# Substitutions in a nanobody modelled against nucleoside 2-deoxyribosyltransferase

The target was a nucleoside 2-deoxyribosyltransferase from Pseudomonadota, and the site was a helical surface with an adjoining loop.

Target sequence: MKTVYLAGPEVFLPDAIAVGAAKKDICARHGLTGLFPLDNVLDLAGLSPPEAGRAIFRANIALMRAADMVIANLTPFRGPGCDPGTAFEVGFMHALGKPVFAYANTALGHADRVAAFCGGTLERRADGRLIDREGLEVEDFGLIDNLMLDGAALDSGGFVSGPVDPTRRFTDLSLFMRCVEMAADAGQPR

Starting nanobody (VHH) sequence: QVQLQESGGGLVQAGGSLRLSCAASGFTSKPAGQGWYRQAPGKEREFVAWIEEDGITDYADSVKGRFTISRDNAKNTVYLQMNSLKPEDTAVYYCARIDIEDGRPTLYWGQGTQVTVSS

Structure prediction before any mutation:
């Protein structure tokens, strides 16, 4: 049975345990074993907060090395981009040669999210460059997120996105289920 | 019953060397990662050295170039070679180990061994 590392900002939700359980149930119904980072049982007594964070990091590294693939929730988190911890996990799994399946609960592409974050509009200069109000260039390749994340997913498992009810931005699992279906099909012998 | 048992601690003069050992027993899984932490009196436990499943190592800045972590998988033992010891290295040294059990990482600790570096 193939194992799937479940990456995403769900670990920060008030109902994180329930969402993690729902993801693992969806995986199980498709013949996959989901590995959710909050399932870790770590004795952190005696560690300072920074050292506890490093111990959690090592545990998550161990999980990713044990997993066969990753499904990453790249839904924008605390800004126009995804959770940076999830971005790291995508890169780590990609470097291990493991398939990356990604989803984002948004209808907006990257440049549109930057525009919304900046209060509405970006400047397009005569040379075609897209500039925010601080004078910084905005990546404009028609991709869902940063080209490094889109590339890692598109070169292996795939990347799906689409609108969801805003009140369920992080908890809507319809696109996650699509990723699980894609992952289950990729593991089928031919 | 799983156990991690440290040995090799003791009293040593500044500039000296010690080699710590951590023998693992009762484990049915292979380690996902192993390492050493230390705790001086009145201080929090701090990271010293780590060796990953694939052999990649990491060290605290304060010990780089002086300490070396290694392992002998046949003996289920991890080592910490400590060279050029300083009084600030005085601490109880704890072995740490992560195993993946039924898809879950579990962090285990040893009982600790005292290292005292005299000036």
């Amino acid at each position: 049975m193939k194992t799937v590392y479940l990456a995403g900002p769900e670990v920060f939700l008030p109902d994180a345990i329930a969402v993690g359980a729902a993801k693992k149930d969806i995986c199980a119904r498709h013949g996959l074993t989901g590995l959710f980072p909050l399932d870790n049982v770590l004795d952190l007594a005696g560690l300072s907060p920074p050292e506890a964070g490093r111990a959690i990091f090592r545990a998550n590294i161990a999980l990713m090395r044990a997993a066969d693939m990753v499904i990453a929730n790249l839904t924008p988190f605390r800004g126009p981009g995804c959770d940076p911890g999830t971005a790291f996990e995508v890169g780590f799994m990609h470097a291990l040669g493991k398939p990356v399946f990604a989803y984002a609960n948004t209808a907006l592409g990257h440049a549109d999210r930057v525009a919304a974050f900046c209060g509405g509009t970006l400047e397009r200069r005569a040379d075609g460059r897209l500039i925010d109000r601080e004078g910084l260039e905005v990546e404009d390749f028609g991709l869902i997120d940063n080209l490094m994340l889109d590339g890692a997913a598109l070169d292996s498992g795939g990347f799906v996105s689409g609108p969801v009810d805003p009140t369920r931005r992080f908890t809507d699992l319809s696109l996650f289920m699509r990723c699980v279906e894609m992952a289950a099909d990729a593991g089928q012998p031919r | 019953q799983v156990q991690l048992q440290e040995s090799g601690g003791g009293l040593v003069q500044a500039g000296g060397s010690l080699r710590l050992s951590c023998a693992a027993s009762g484990f049915t899984s292979k380690p996902a990662g192993q390492g050493w932490y230390r705790q001086a009196p009145g201080k929090e436990r701090e990271f010293v050295a780590w060796i990953e499943e694939d052999g990649i190592t990491d060290y605290a800045d304060s010990v780089k170039g002086r300490f070396t972590i290694s392992r002998d998988n046949a003996k289920n033992t991890v080592y910490l070679q400590m060279n050029s010891l300083k009084p600030e290295d005085t601490a109880v040294y704890y072995c740490a180990r992560i195993d993946i059990e039924d898809g879950r990482p579990t962090l285990y600790w040893g009982q600790g061994t005292q290292v005292t570096v005299s000036s």

Residues were numbered sequentially along each chain, without an antibody scheme. On the target's helical face, Arg54, Arg58 and Arg65 lay alongside a nonpolar patch of Ala59, Ala62, Leu63 and Ala66. The loop ran from Asn40 to Ser48.

In the starting nanobody, CDR2 faced the arginines, while Ile98 and Ile100 of CDR3 covered the nonpolar patch. Further along CDR3, Pro105 and Leu107 followed the target loop, whose far end met framework residues Tyr37, Glu44, Arg45 and Trp109.

All structures and binding changes were computed rather than measured, reflecting how a predictive model rated each interface. Each variant added one substitution to the best design so far, termed the reference, and was compared with it.

## R104H

Replacing Arg104 of CDR3 with histidine left computed binding about unchanged. The arginine had only grazed target Asp39 and Val41, whereas the histidine rested against Leu38. This exchange of contacts brought no apparent advantage, and the starting design remained the reference.

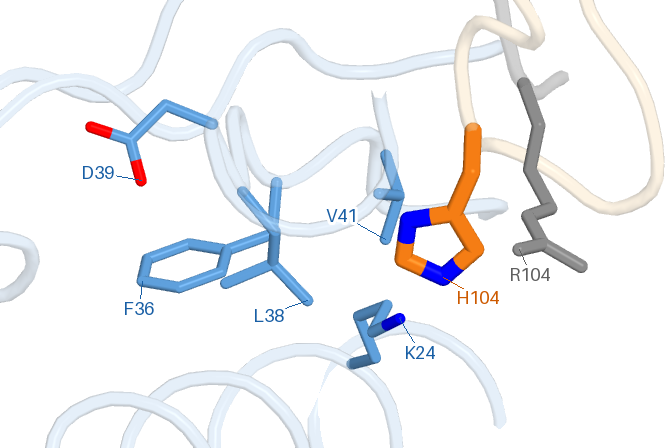
R104H near target Leu38, Asp39 and Val41, with the old side chain in gray, the new one in orange and target residues in blue. Here and below, any dashes link polar atoms that lie close in one sampled model; only those that persist from model to model count as bonds in the text.

## I100V

Computed binding went up when Ile100 of CDR3 was shortened to valine. Isoleucine had contacted target Ala62, while valine reached Leu63 and Ala66 as well. Elsewhere, nanobody Thr106 gained contact with target Val41, and nanobody Ile98 lost contact with Ala59. The smaller side chain may have seated more evenly on this alanine-rich face, and I100V became the reference.

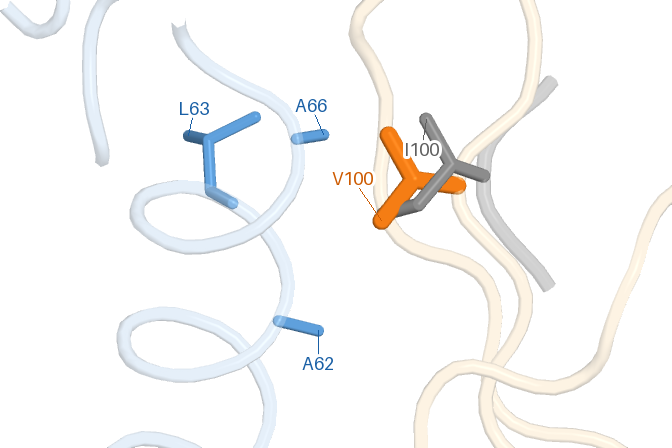
I100V with target Ala62, Leu63 and Ala66.

## L107I

The CDR3 variant L107I scored below the reference and was set aside. Leucine had packed against target Leu42 and shared a backbone hydrogen bond with Val41. Isoleucine kept the packing but not the bond, and Val41 also lost its backbone bond to nanobody Pro105 and its contact with Thr106. Branching next to the backbone probably disturbed the alignment of the two chains.

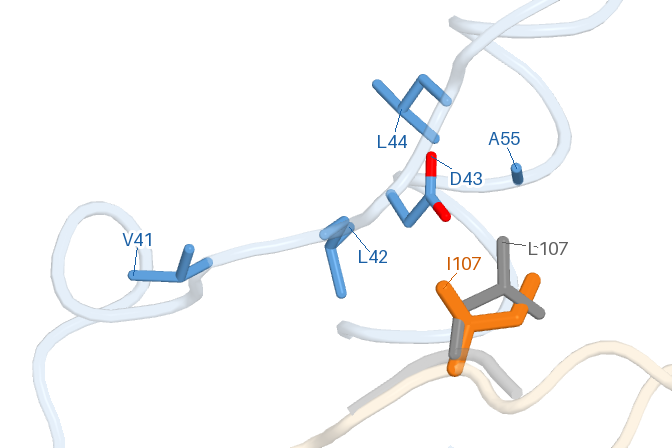
L107I beside target Val41, Leu42 and Leu44.

## P105W

Tryptophan in place of Pro105 in CDR3 was predicted to be severely damaging. Proline had nestled against target Asn40, Ala59 and Leu63 while its backbone bonded to that of Val41. The variant could not be placed reliably on the target and was dropped. An indole ring was probably too large for this junction of loop and helix.

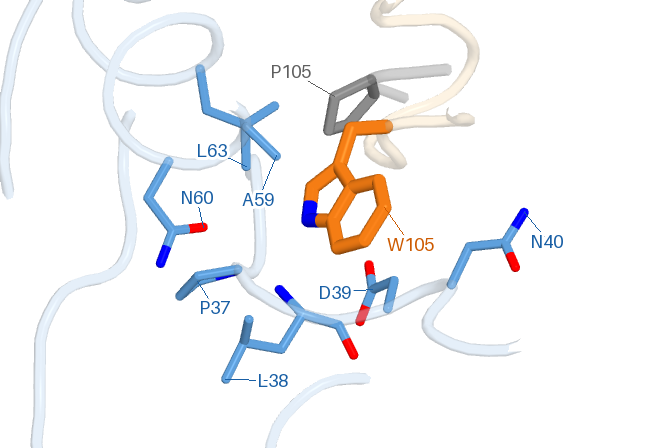
P105W among target Asp39, Asn40, Ala59 and Leu63.

## P105L

With leucine at the same position, computed binding went down sharply, so proline stayed. No dependable arrangement of the complex emerged to show what replaced the proline's contacts with target Asn40, Ala59 and Leu63. Leucine would suit the nonpolar surroundings chemically, which suggested that space was limiting, as with tryptophan.

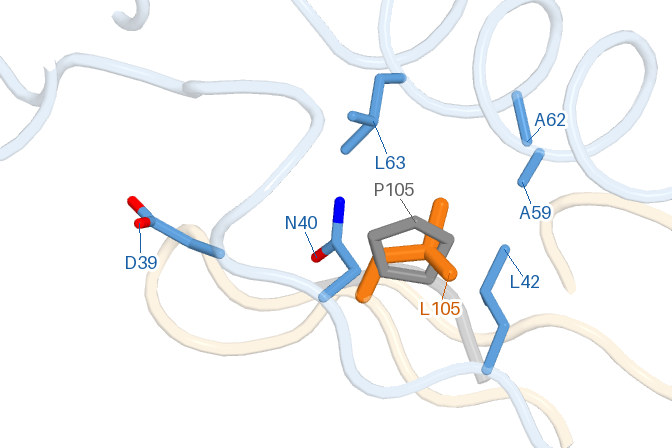
P105L with target Asn40, Leu42, Ala59 and Leu63.

## L107V

Shortening Leu107 to valine was expected to hurt greatly and was not pursued. The modelled binding geometry was too uncertain to interpret. Valine shares isoleucine's branching near the backbone and has less reach, so it may have compromised both the leucine's bond to target Val41 and its packing against Leu42.

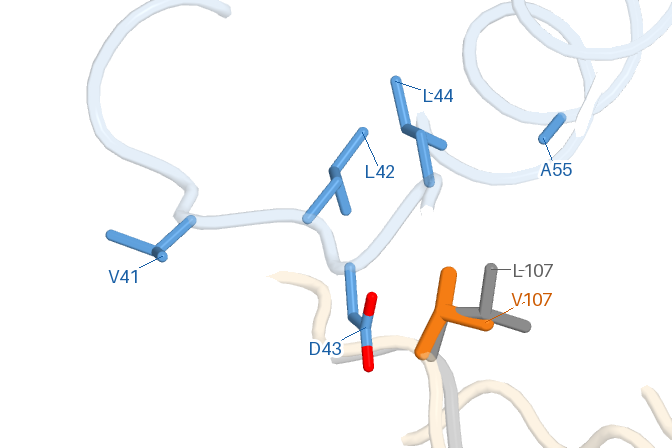
L107V near target Val41, Leu42 and Ala55.

## R104Y

The tyrosine variant at position 104 scored far below the reference, which remained I100V. Arg104 had made only glancing contact with target Asp39, Asn40 and Val41, and the variant had no trustworthy placement. Such light contacts did not explain so large a decline.

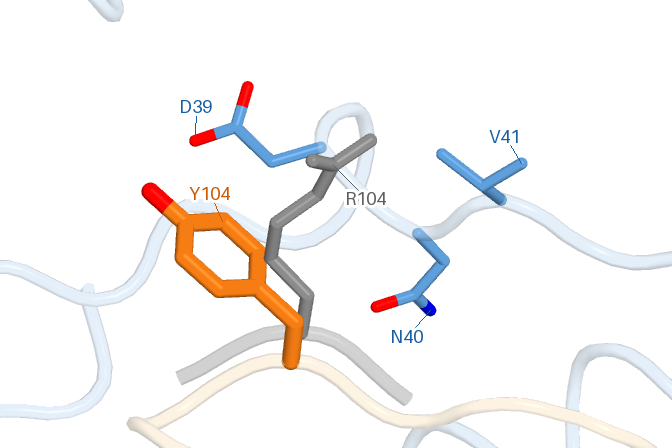
R104Y alongside target Asp39, Asn40 and Val41.

## T106D

Introducing aspartate at Thr106 of CDR3 was predicted to be damaging, and the variant was discarded. Threonine had lain against target Val41, but aspartate merely brushed Val41 and Leu42. Nanobody Pro105 and Leu107 lost their backbone bonds to Val41, and Leu107 also lost its packing against Leu42. A carboxylate, which favors water, was probably a poor partner for this nonpolar stretch.

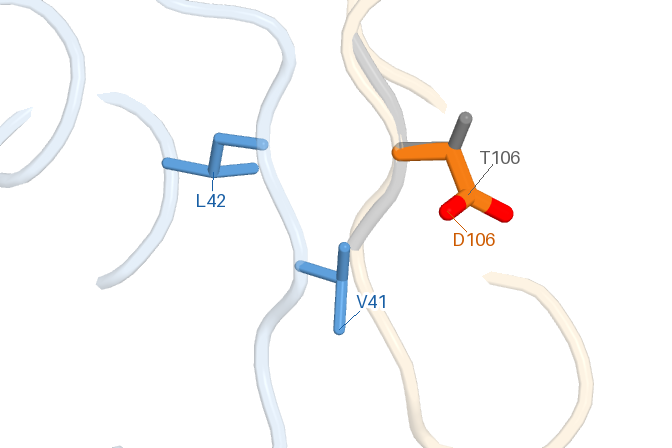
T106D next to target Val41 and Leu42.

## T106V

Valine at position 106 was predicted to be advantageous. It preserved threonine's contact with target Val41, and nanobody Ile98 regained contact with Ala59. Valine has nearly the same shape as threonine, with a methyl replacing the hydroxyl, so this result and that of aspartate both suggested a preference for a nonpolar side chain. I100V/T106V became the reference.

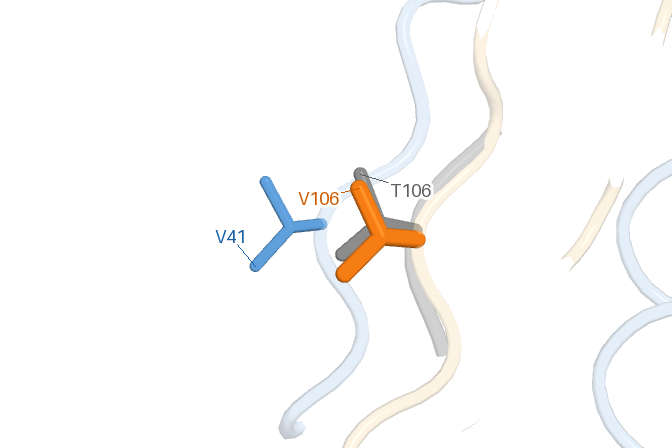
T106V with target Val41.

## W50Q

Computed binding went down steeply when Trp50 of CDR2 became glutamine, and tryptophan was retained. Its ring had lain against target Arg58, whereas the variant yielded no credible complex. A broad aromatic face can support arginine through packing and cation–π attraction, which a small amide presumably could not reproduce.

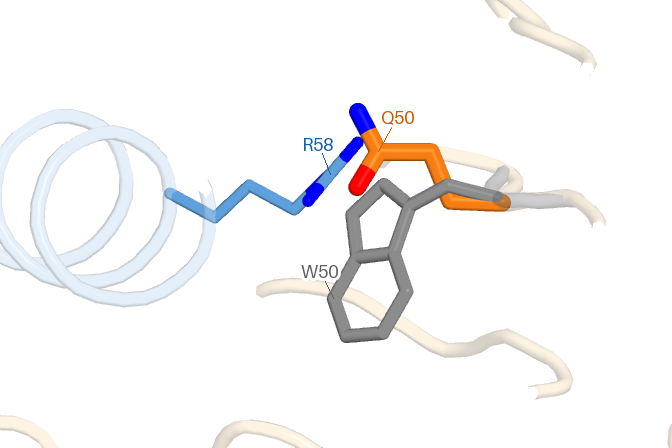
W50Q with target Arg58, the variant superimposed on the pose of the reference.

## L107R

Arginine at position 107 scored far below the reference and was rejected. Its contacts could not be assigned because the nanobody's placement was uncertain. A long, charged side chain probably fitted poorly where leucine had met target Leu42, and may also have unsettled the backbone pairing with Val41.

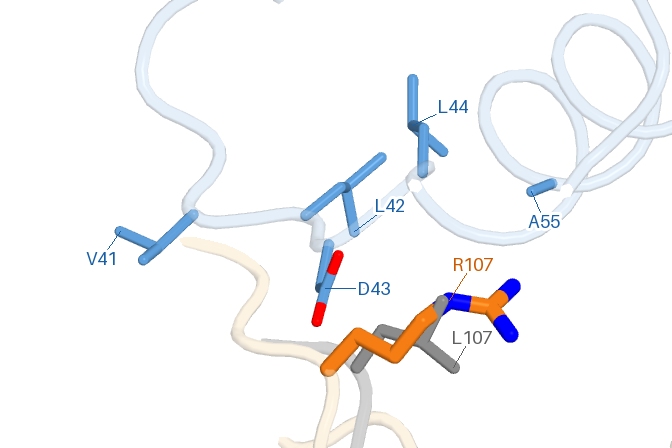
L107R beside target Val41, Leu42, Asp43 and Leu44.

## E53Y

Exchanging Glu53 of CDR2 for tyrosine was expected to hurt, so the reference stood. Glutamate had been just within reach of target Arg65, while tyrosine found no consistent partner. Removing a negative charge near the arginine-rich face may have cost some longer-range attraction, although the direct contacts offered little evidence.

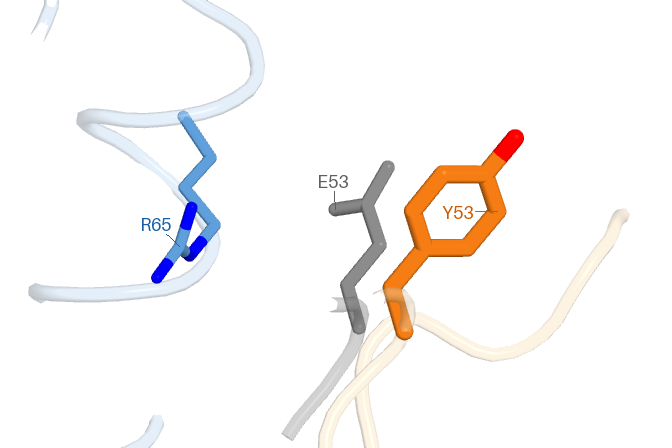
E53Y near target Arg65.

## G103H

Histidine in place of Gly103 in CDR3 was predicted to be tolerated, scoring about level with the reference. Glycine had scarcely reached target Leu35 and Leu63. Histidine packed against Thr33 and Leu35, but nanobody Val100 lost contact with target Leu63. The gain and loss may have offset each other, and the substitution was not carried forward.

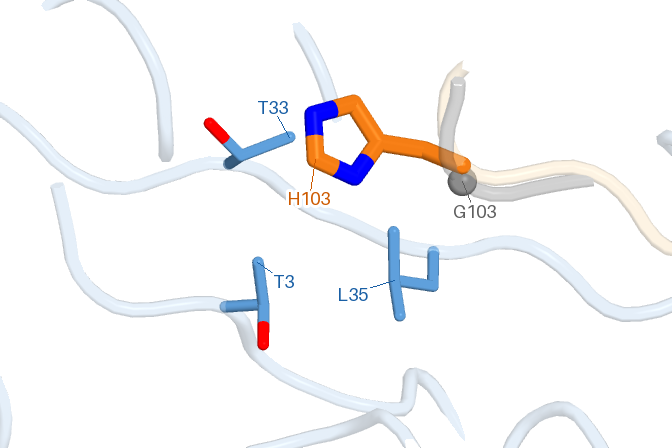
G103H with target Thr3, Thr33 and Leu35.

## E52W

Computed binding went down with tryptophan at position 52 of CDR2, and glutamate was kept. Glu52 had only skimmed target Ile61, whereas tryptophan pressed against Arg58 and Ile61. However, the salt bridge between nanobody Asp58 and target Arg54 disappeared. The added packing apparently did not compensate for losing that pair and a negative charge.

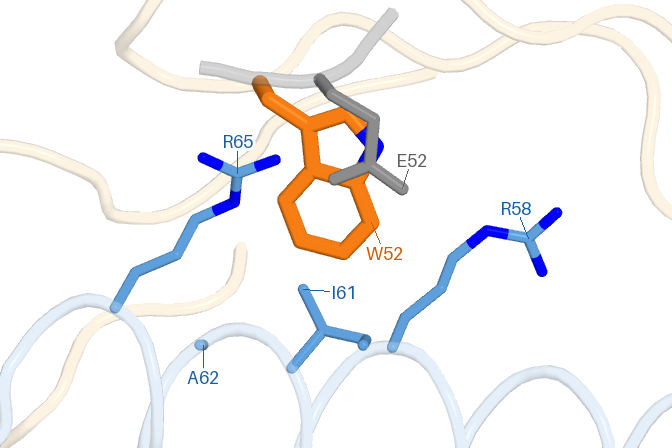
E52W facing target Arg58, Ile61, Ala62 and Arg65.

## R104H on I100V/T106V

On this background, R104H scored below the reference and was not adopted. Both arginine and histidine contacted target Asp39, but Val41 lost its backbone bond to nanobody Pro105 and its packing with Val106. A backbone hydrogen bond between nanobody Phe47 and target Glu51 was also lost. Since histidine had been tolerated in the starting design, its effect seemed to depend on how the surrounding CDR3 was seated.

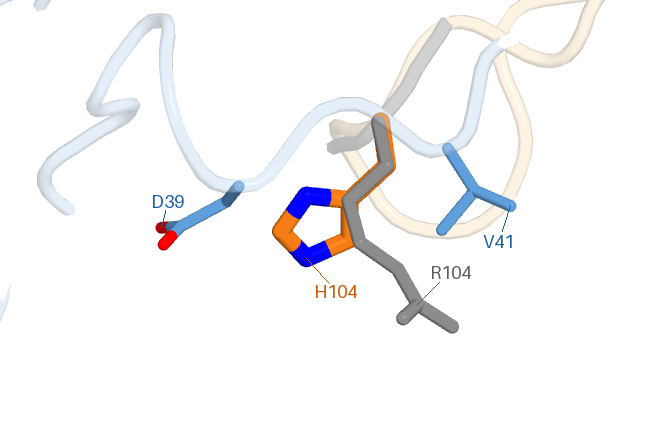
R104H beside target Asp39 and Val41.

## P105A

Alanine in place of Pro105 scored above the reference. It gave up proline's contact with target Leu63, but kept the packing against Asn40 and Ala59 and the backbone bond to Val41. It also added a backbone hydrogen bond to Asn40, while nanobody Arg104 gained contact with Val41. Unlike proline, alanine has a backbone NH to donate. So do leucine and tryptophan, which suggested that the extra bond was useful only with a side chain small enough to fit. I100V/P105A/T106V became the reference.

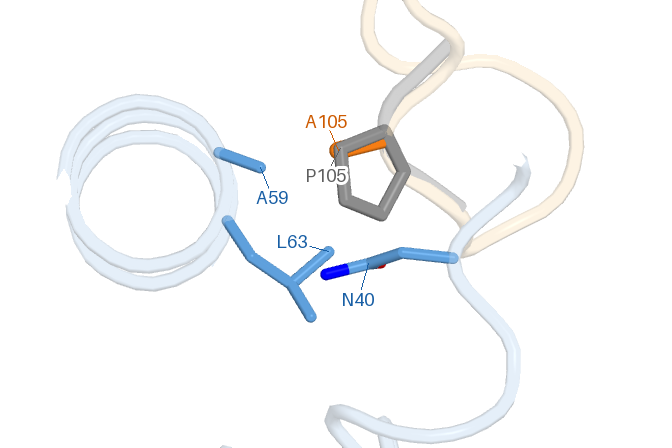
P105A with target Asn40, Ala59 and Leu63.

## R104Y on I100V/P105A/T106V

With alanine as its neighbor, tyrosine at position 104 was predicted to be damaging, and arginine was retained. Arg104 had packed against target Asp39 and Val41, while tyrosine kept only Asp39. A flexible, positive side chain may have suited this acidic edge, where the effect of a ring ranged from neutral to severe depending on the residue and background.

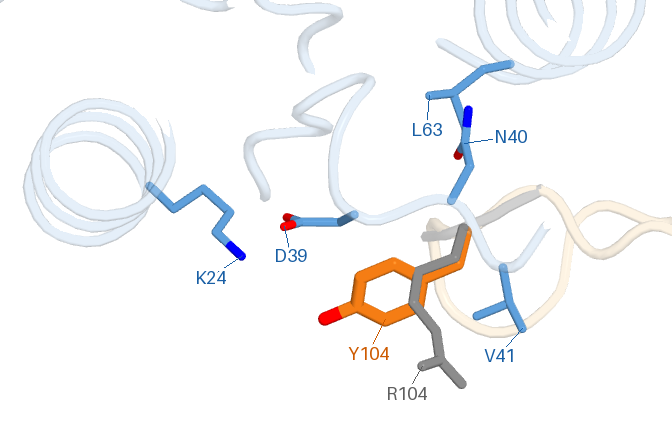
R104Y among target Lys24, Asp39, Asn40 and Val41.

## L107Q

Glutamine at position 107 was expected to hurt and was not kept. It preserved leucine's backbone bond to target Val41 and its contact with Leu42, but nanobody Trp109 no longer packed against target Leu47. Glutamine is unbranched near the backbone, which may have spared the pairing, yet its polar amide was probably a poorer match for the hydrophobic surroundings.

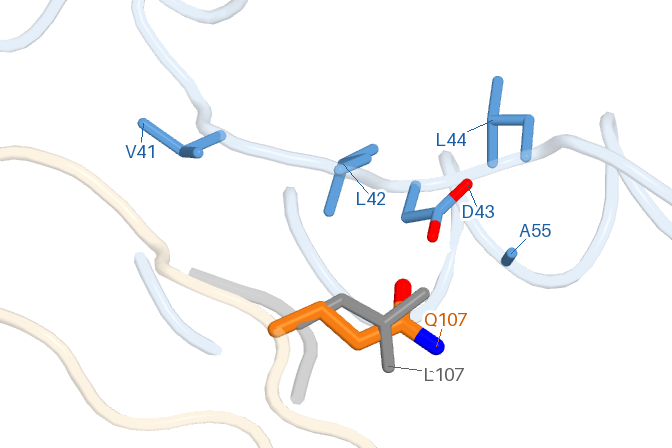
L107Q near target Val41, Leu42, Leu44 and Ala55.

## I100V/P105A/T106V and the preferences of the site

The best design overall was I100V/P105A/T106V, which scored far above the start and had a confidently predicted interface.

Final nanobody sequence: QVQLQESGGGLVQAGGSLRLSCAASGFTSKPAGQGWYRQAPGKEREFVAWIEEDGITDYADSVKGRFTISRDNAKNTVYLQMNSLKPEDTAVYYCARIDVEDGRAVLYWGQGTQVTVSS

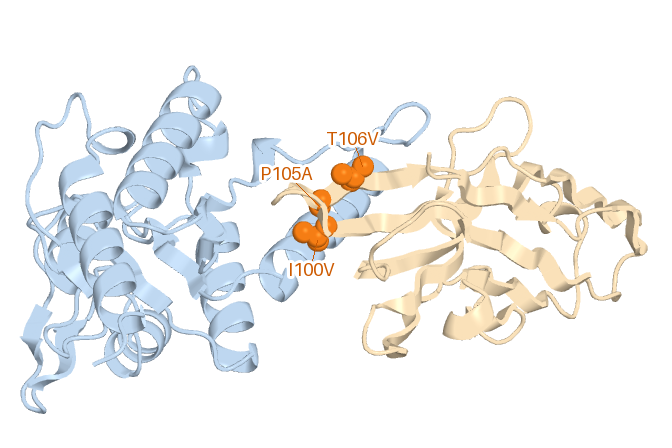
The final complex, with the target in pale blue, the nanobody in pale orange and the side chains of I100V/P105A/T106V as orange spheres.

Along the target loop, the predictions favored a CDR3 that paired its backbone with Val41 through nanobody positions 105 and 107. They preferred a small alanine at 105, a nonpolar valine at 106 and leucine at 107 against target Leu42, with arginine unsurpassed at 104. Framework Tyr37, Glu44, Arg45 and Trp109 continued the interface toward target Leu47 and Ser48, although they were never varied.

On the helical face, the predictions favored a compact valine at nanobody position 100 over target Ala62, Leu63 and Ala66, and tryptophan at 50 against Arg58. They also supported an acidic CDR2, with Glu52 and Glu53 retained near Asp54 and Asp58, two untested residues that formed salt bridges to the target's arginines. They disfavored bulk at 105, negative charge at 106, β-branched or polar residues at 107, a small amide at 50, and aromatic replacements at 52, 53 and usually 104. Overall, computed binding was best served by close-fitting side chains that preserved the backbone pairing and salt bridges.